The starting design was a nanobody against the ribosomal processing cysteine protease Prp from Eubacteriales.

Target sequence: MTTITYTEHDLVIDGHSGNPIVCTGISAISQMVANFVEERGWADVIVSDGHLEIRNVPDEHCGNALFQAMVIAFEDIAVQYPDCVKIVIE

Starting nanobody: QVQLVESGGGLVQPGGSLRLSCAASGFTFENYNMNWYRQVPGQGLEWVTSIFRYGLLLYADSVKGRFTVSRDNPKSTVSLQMNSLKPEDTGVYYCMAWDGDDGLEEHWGQGTQVTVSS

Computed backbone of the complex, before any changes:
């Protein structure tokens, strides 16, 4: 089970989905966004095995196209694979 | 062809309430993420809240607990209930729509003025 946890300023992705296709999709989306925001200084990124954090996103970027597209993609995956991916809002 | 029309702005005393509405046309409303932004005098455009097509709600820290966003897909409307208004909430409020299938295009309304003053 991969758990994707949102707050207004943070994103935490933790755990494995048990499905290699789902894991690859989550990893591709999350790594693209993480690299993008880290290079621009928009957020802090912490990576370890099976774990990704994007921290301290300012309000000015929470509503931008990149963040919105990421959230949409994760919601679509969670709807299609509910036994593999869980979204938590804190 | 896409149109977003905001309404419900006005003058209100501190501590008061307003309800903003955004009427949408020219697109399949249920596929869009809807957002509220505000232009505060002397500052840039500020994100206020988002309501995603599948129901995820996000709020800026400054409005969390005071504002409530909602959508009515059959009526193609999004609403913003604003309670406990402060002078800092004064600004022009814009409705904005992201295409859920194409997050590269954004559509903006013309805005509605909210003034919180004694």
């Amino acid at each position: 089970m991969t758990t994707i946890t949102y707050t207004e300023h943070d994103l935490v992705i933790d755990g494995h989905s048990g499905n290699p296709i789902v894991c690859t999709g989550i990893s591709a989306i999350s790594q693209m966004v993480a690299n993008f925001v880290e290079e621009r200084g928009w957020a802090d990124v912490i990576v370890s095995d099976g774990h990704l954090e994007i921290r301290n996103v300012p309000d000015e970027h929470c509503g931008n196209a990149l963040f919105q597209a990421m959230v949409i993609a994760f919601e679509d995956i969670a709807v299609q694979y509910p036994d593999c991916v869980k979204i938590v809002i804190e | 062809q896409v149109q977003l029309v905001e309404s419900g702005g006005g003058l209100v005393q501190p501590g008061g309430s307003l309800r903003l509405s955004c009427a949408a046309s020219g697109f399949t409303f249920e596929n869009y993420n809807m957002n509220w932004y505000r232009q505060v005098p002397g500052q840039g455009l500020e994100w206020v809240t988002s309501i995603f097509r599948y129901g995820l709600l996000l709020y800026a820290d400054s409005v969390k607990g005071r504002f409530t966003v909602s959508r009515d897909n059959p009526k193609s409307t999004v609403s913003l209930q604003m309670n406990s208004l402060k002078p800092e909430d004064t600004g022009v409020y814009y409705c904005m729509a992201w295409d859920g299938d194409d997050g590269l295009e954004e559509h903006w309304g013309q805005g509605t003025q909210v003034t919180v003053s004694s």

All structures and effects described here came from computational predictions, evaluated at the binding interface, and none was measured. Residues are numbered sequentially along each chain, without an antibody numbering scheme.

The nanobody lay along the target's helical surface from A65 to V79. In CDR1, N33 and N35 hydrogen-bonded to target Q68. In CDR2, F52 rested on target Q68 and V71, R53 and Y54 engaged target D76, and L56 reached target V71 and I89. W98 in CDR3 covered target A65 and Q68, while the framework met the loops around target E8 and G63. This design was the first reference, meaning the best design so far, from which each mutant was made.

## Mutant 1: F52Q+R53S

The F52Q+R53S mutant's predicted affinity sank far below the reference. No reliable pose emerged. The mutations removed both the ring lying on target Q68 and V71 and the charge paired with target D76, and either loss could have mattered.

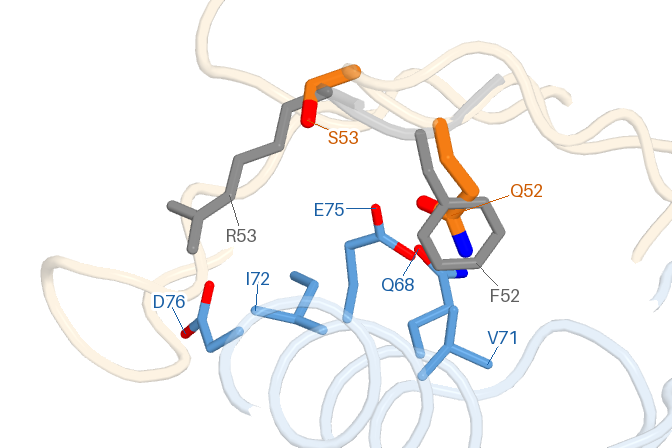
F52Q+R53S near target Q68, V71 and D76, with old side chains in gray, new ones in orange and target residues in blue. Only one of the repeated predictions is pictured each time, with dashes for its possible hydrogen bonds; the text follows the consensus of the predictions, so the two can differ.

## Mutant 2: N33F+R53Y+L58I

With N33F+R53Y+L58I, the binder was expected to bind less tightly. Its placement was uncertain. Phenylalanine could not reproduce N33's hydrogen bond to target Q68, nor tyrosine R53's salt bridge to target D76. L58 had only grazed target E8.

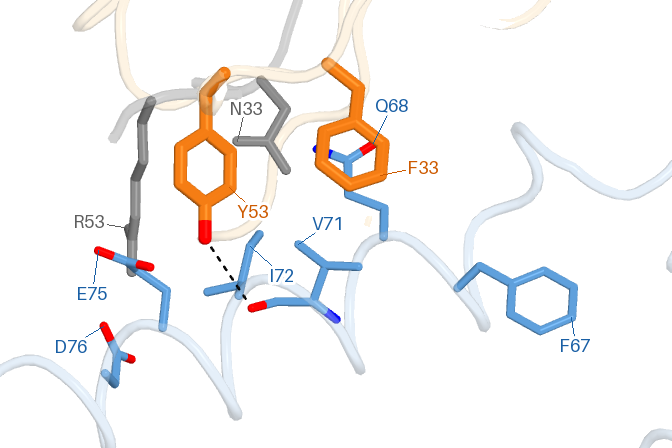
N33F and R53Y near target Q68, I72 and D76.

## Mutant 3: F52T+R53Y

Predicted affinity after F52T+R53Y stood below that of the reference. Again the pose was unresolved. Threonine offered target Q68 and V71 much less surface than phenylalanine, and tyrosine brought no charge for target D76.

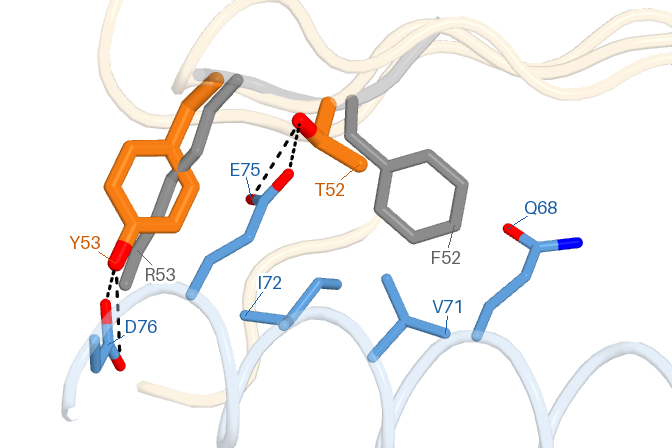
F52T+R53Y near target Q68, V71 and D76.

## Mutant 4: F52Y+W98L

The F52Y+W98L mutant's predicted affinity rose above the reference. Y52 kept a ring on target Q68 and V71, and the smaller L98 still covered target A65 and Q68, so tryptophan's bulk seemed dispensable. Target E8 lost its packing with binder K64 but gained L58 and a backbone hydrogen bond from Y59. Neither mutation could be credited alone, and this mutant became the reference.

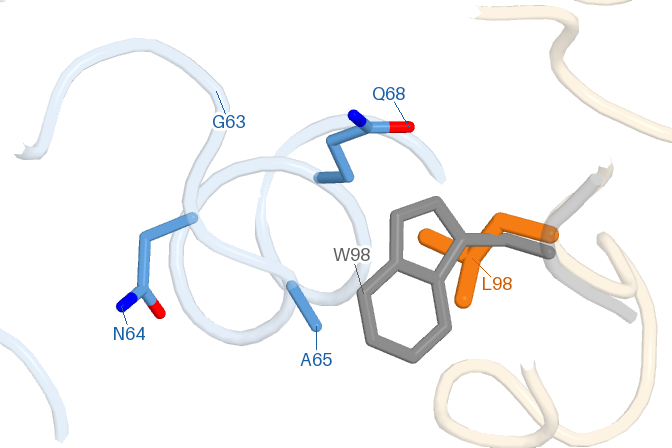
W98L near target A65 and Q68.

## Mutant 5: N33K+S50A+R53H

With N33K+S50A+R53H, the binder was expected to bind far less tightly. It found no dependable pose. A long, charged lysine replaced the asparagine beside target Q68 and hydrophobic I72, while mostly neutral histidine was a poor substitute for arginine at target D76. S50 had only brushed target Q68.

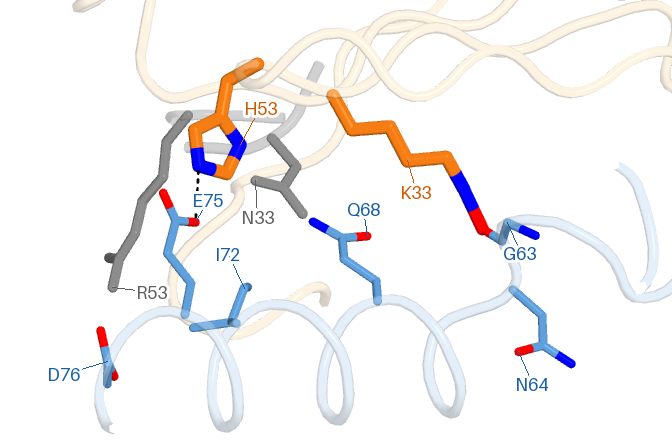
N33K and R53H near target Q68, I72 and D76.

## Mutant 6: N33M+Y52I+L56W

Predicted affinity after N33M+Y52I+L56W stood far below that of the reference. The complex could not be modelled with confidence. The mutations removed N33's polar group and the ring at 52, and put a bulky indole where L56 had met target I89. Crowding was one possible cause.

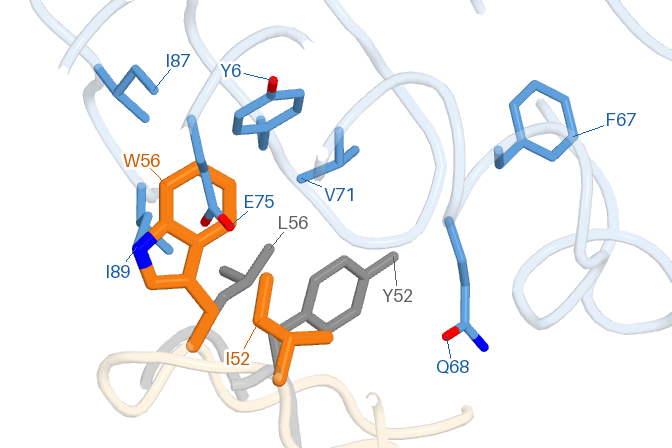
L56W and Y52I, laid onto the earlier design's pose, near target Q68, V71 and I89.

## Mutant 7: N33A+L56T

The N33A+L56T mutant's predicted affinity rose far above the reference. A33 gave up the hydrogen bond to target Q68 but still touched I72. T56 kept the contact with target I89 and added side-chain and backbone hydrogen bonds to target E75. Threonine plausibly suited this spot because it offers a hydroxyl to the carboxylate and a methyl group to the hydrophobic neighbor.

Binder R53 also gained a backbone bond to target E75, Y52 reached target I72, and W47 met target E8. Y54's bond to target D76 was lost, as were the L58 and Y59 contacts with E8. Both mutations were carried forward in the new reference.

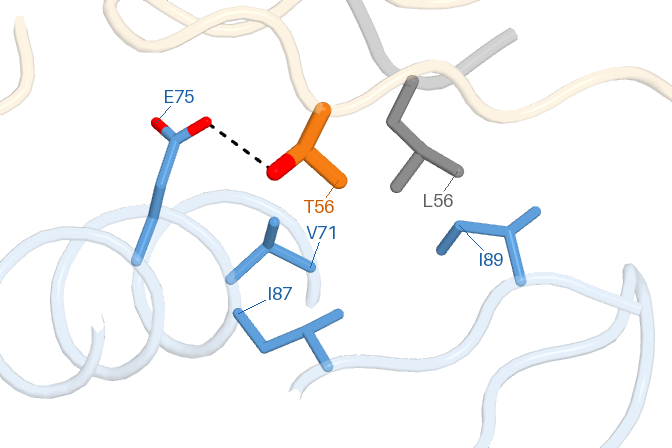
L56T near target E75 and I89.

## Mutant 8: Y54L+L98K

With Y54L+L98K, the binder was expected to bind far less tightly. L54 kept tyrosine's contacts with target E75 and V79, and K98 reached target I72 as well as Q68. However, the pose shifted, and despite some new contacts, binder G55 and T56 lost their backbone bonds to target E75. That loss, or a charge beside hydrophobic I72, may explain the drop.

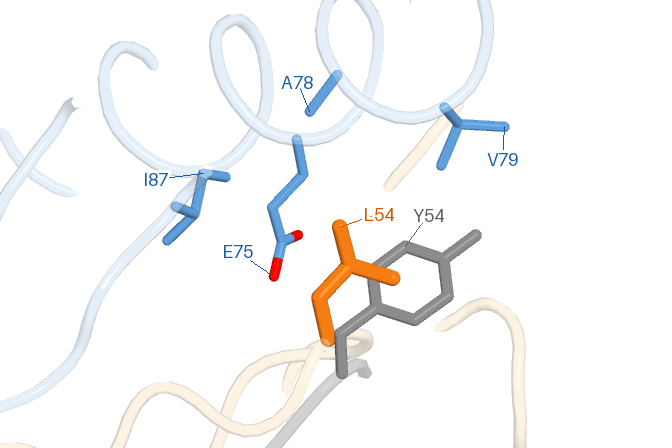
Y54L near target E75 and V79, with the old binder laid onto the new pose.

## Mutant 9: Y52W+R53M+Y54P

Predicted affinity after Y52W+R53M+Y54P stood far below that of the reference. No trustworthy pose was found. Tryptophan enlarged the ring over target V71 and I72, and methionine removed the charge facing target D76. Proline lacks a backbone NH, so it could not donate a hydrogen bond to target E75.

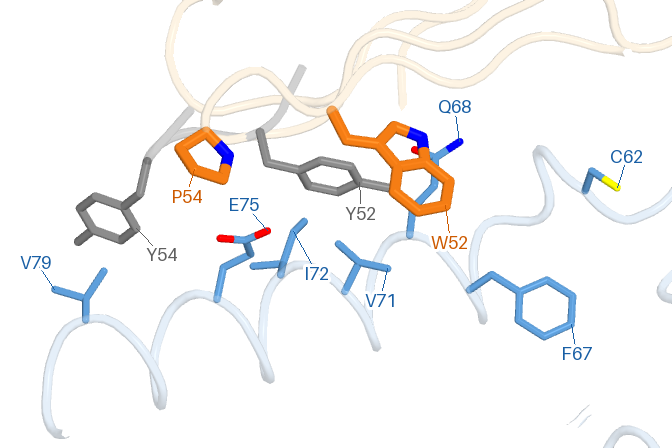
Y52W and Y54P near target V71, I72, E75 and V79.

## Mutant 10: Y52W+L58M

The Y52W+L58M mutant's predicted affinity sank far below the reference. W52 still lay on target Q68, V71 and I72, and M58 on target Y6 and I89, just as the old residues had. The contacts did not explain the result.

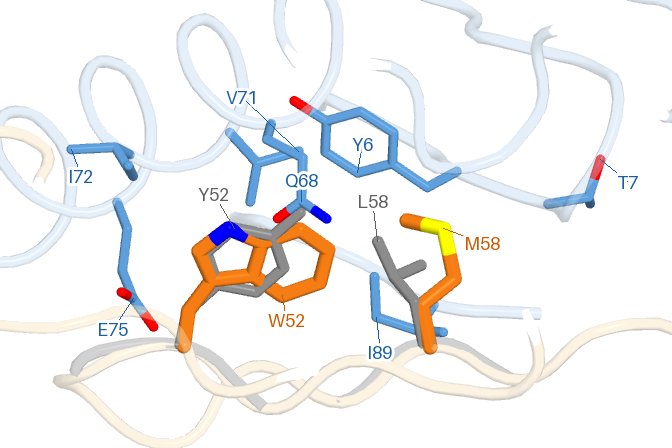
Y52W+L58M near target Y6, Q68, V71, I72 and I89.

## Mutant 11: Y52F+Y54R

With Y52F+Y54R, the binder was expected to bind less tightly. F52 kept tyrosine's packing partners. R54 kept the contacts with target E75 and V79 and added a salt bridge to target D76, but binder R53 lost its backbone bond to E75. The added charge pair apparently did not make up for that loss and the other changes.

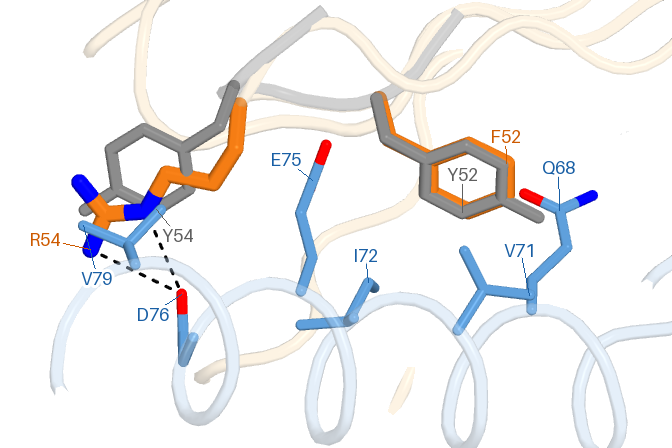
Y52F+Y54R near target V71, E75, D76 and V79.

## Mutant 12: Y52S+T56Y

Predicted affinity after Y52S+T56Y stood far below that of the reference. The binder had no settled placement. Serine was probably too small to cover target Q68, V71 and I72, and tyrosine could hardly put its hydroxyl where threonine's had met target E75.

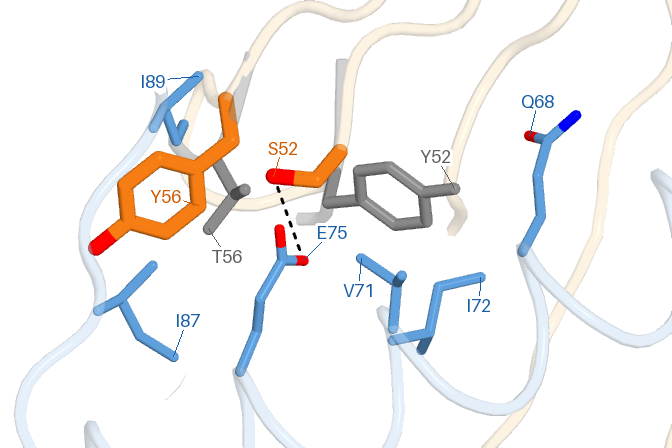
T56Y and Y52S near target V71, E75 and I89.

## Mutant 13: R53K+L57I+L104Y

The R53K+L57I+L104Y mutant's predicted affinity rose above the reference. In CDR3, L104 had rested on target A69, and the larger Y104 spanned both A69 and I72. Framework Y37 gained a hydrogen bond to target Q68. K53 kept the backbone bond to target E75 but lacked the salt bridge to D76, so that bridge appeared dispensable here. Position 57 remained marginal to target I89. The wider coverage by Y104 was a plausible source of the gain, and all three mutations entered the new reference.

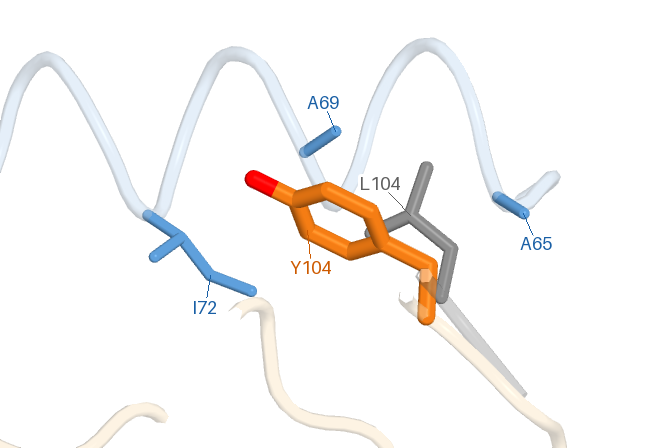
L104Y near target A69 and I72.

## Mutant 14: A33V+N35A+L58V

With A33V+N35A+L58V, the binder was expected to bind less tightly. V33 packed more fully on target I72, and the shorter V58 still reached target Y6 and I89. The clearest loss was N35's hydrogen bond to target Q68, which alanine could not supply, although that mutation was not tested alone.

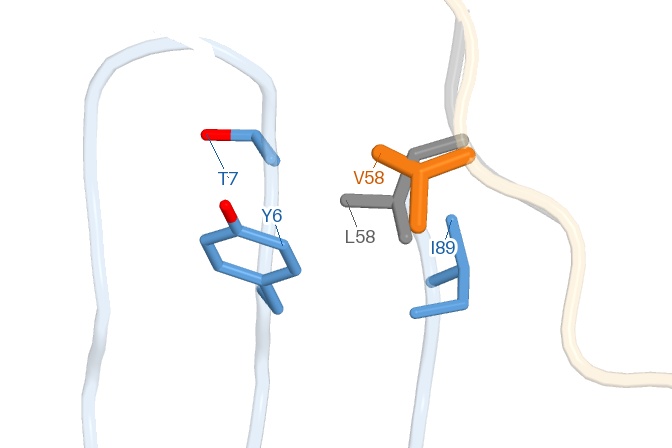
L58V near target Y6 and I89.

## Mutant 15: G55D+Y104N

Predicted affinity after G55D+Y104N stood below that of the reference. D55 kept the backbone bond to target E75 but brought a negative charge close to that carboxylate. Small, polar N104 left target I72 and only skimmed A65 and A69. Repulsion and lost packing could both have contributed.

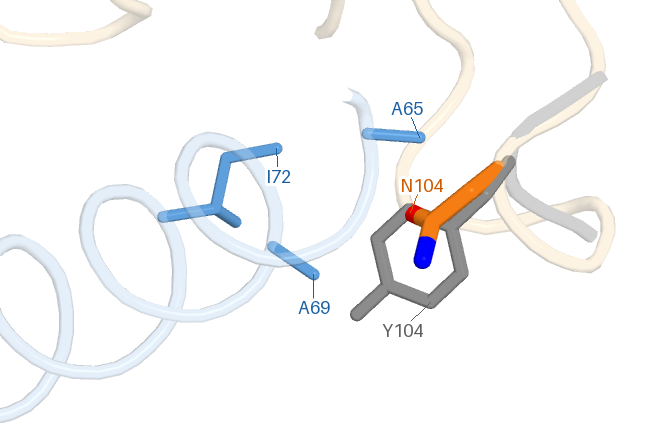
Y104N near target A65, A69 and I72.

## Mutant 16: K53R+I57A+Y104L

The K53R+I57A+Y104L mutant's predicted affinity sank below the reference. R53 kept the backbone bond to target E75 without recovering the salt bridge, and position 57 stayed peripheral. L104 lay on target A65 and A69 but missed I72, and binder Y37 lost its bond to target Q68. This largely reversed the contact gains of mutant 13, again suggesting a role for tyrosine at 104.

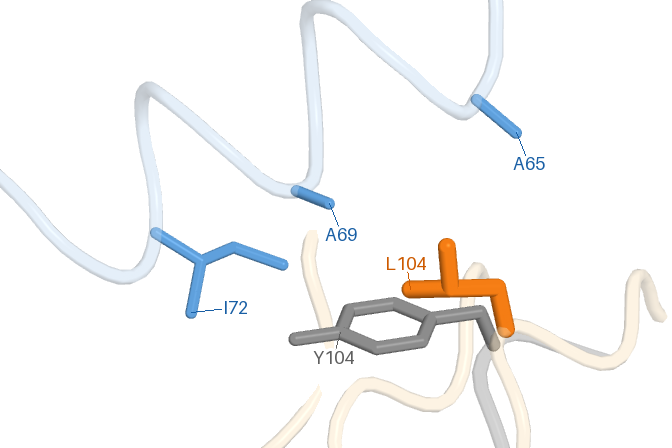
Y104L near target A65, A69 and I72.

## Mutant 17: Y52Q+Y104R

With Y52Q+Y104R, the binder was expected to bind far less tightly. Q52 touched only target V71, and R104 made no stable contact, so both rings on target I72 were gone. New contacts from binder K53 and Y54 to target D76, including a salt bridge, evidently did not compensate.

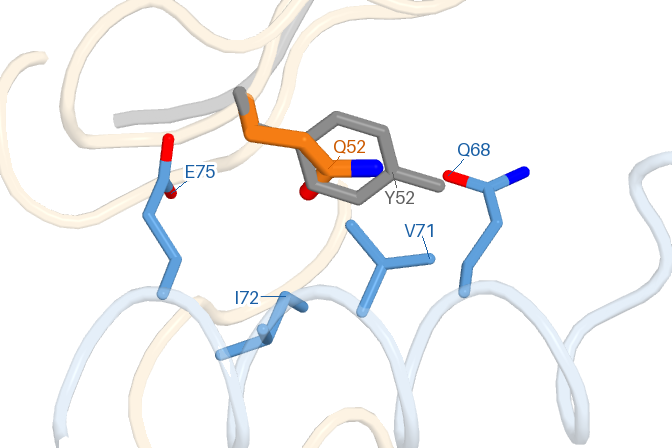
Y52Q near target Q68, V71 and I72.

## Final design

The best design was mutant 13, which differed from the start by N33A+F52Y+R53K+L56T+L57I+W98L+L104Y. Its interface was modelled with confidence, and it was predicted to bind far more tightly than the starting nanobody.

Final sequence: QVQLVESGGGLVQPGGSLRLSCAASGFTFENYAMNWYRQVPGQGLEWVTSIYKYGTILYADSVKGRFTVSRDNPKSTVSLQMNSLKPEDTGVYYCMALDGDDGYEEHWGQGTQVTVSS

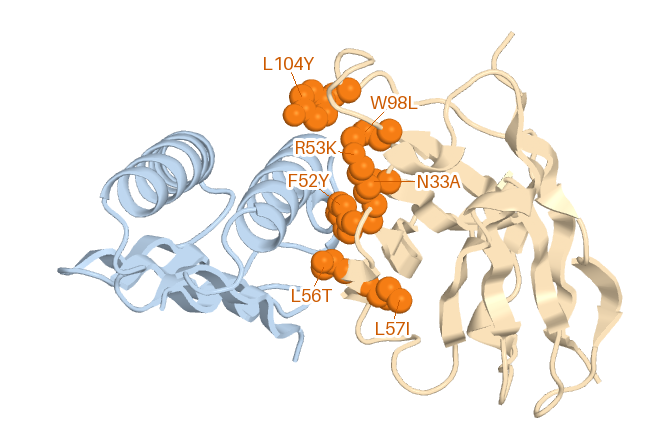
The final complex, with the target in pale blue, the binder in pale orange and side chains that differ from the start as orange spheres.

## What the predictions favored

The predictions favored a CDR2 loop holding target E75 through the backbone of binder residues 53 to 56, helped by threonine's hydroxyl at 56. They also favored tyrosines along the helix: Y52 on target Q68, V71 and I72, Y104 on A69 and I72, and Y54 on E75 and V79. Binder N35 and Y37 supplied hydrogen bonds to target Q68. Leucines suited the flanks, with L58 on target Y6 and I89 and L98 on A65, while framework W47 covered target E8, C62 and G63. The best designs had alanine at 33 and lysine or arginine at 53, though a salt bridge to target D76 was not required.

The predictions disfavored mutants with tryptophan or non-aromatic residues at 52, large rings at 56, proline at 54, aspartate at 55 or lysine at 98, and those that gave up N35 or Y104. Because every mutant combined several mutations, these preferences remained inferences for any single position.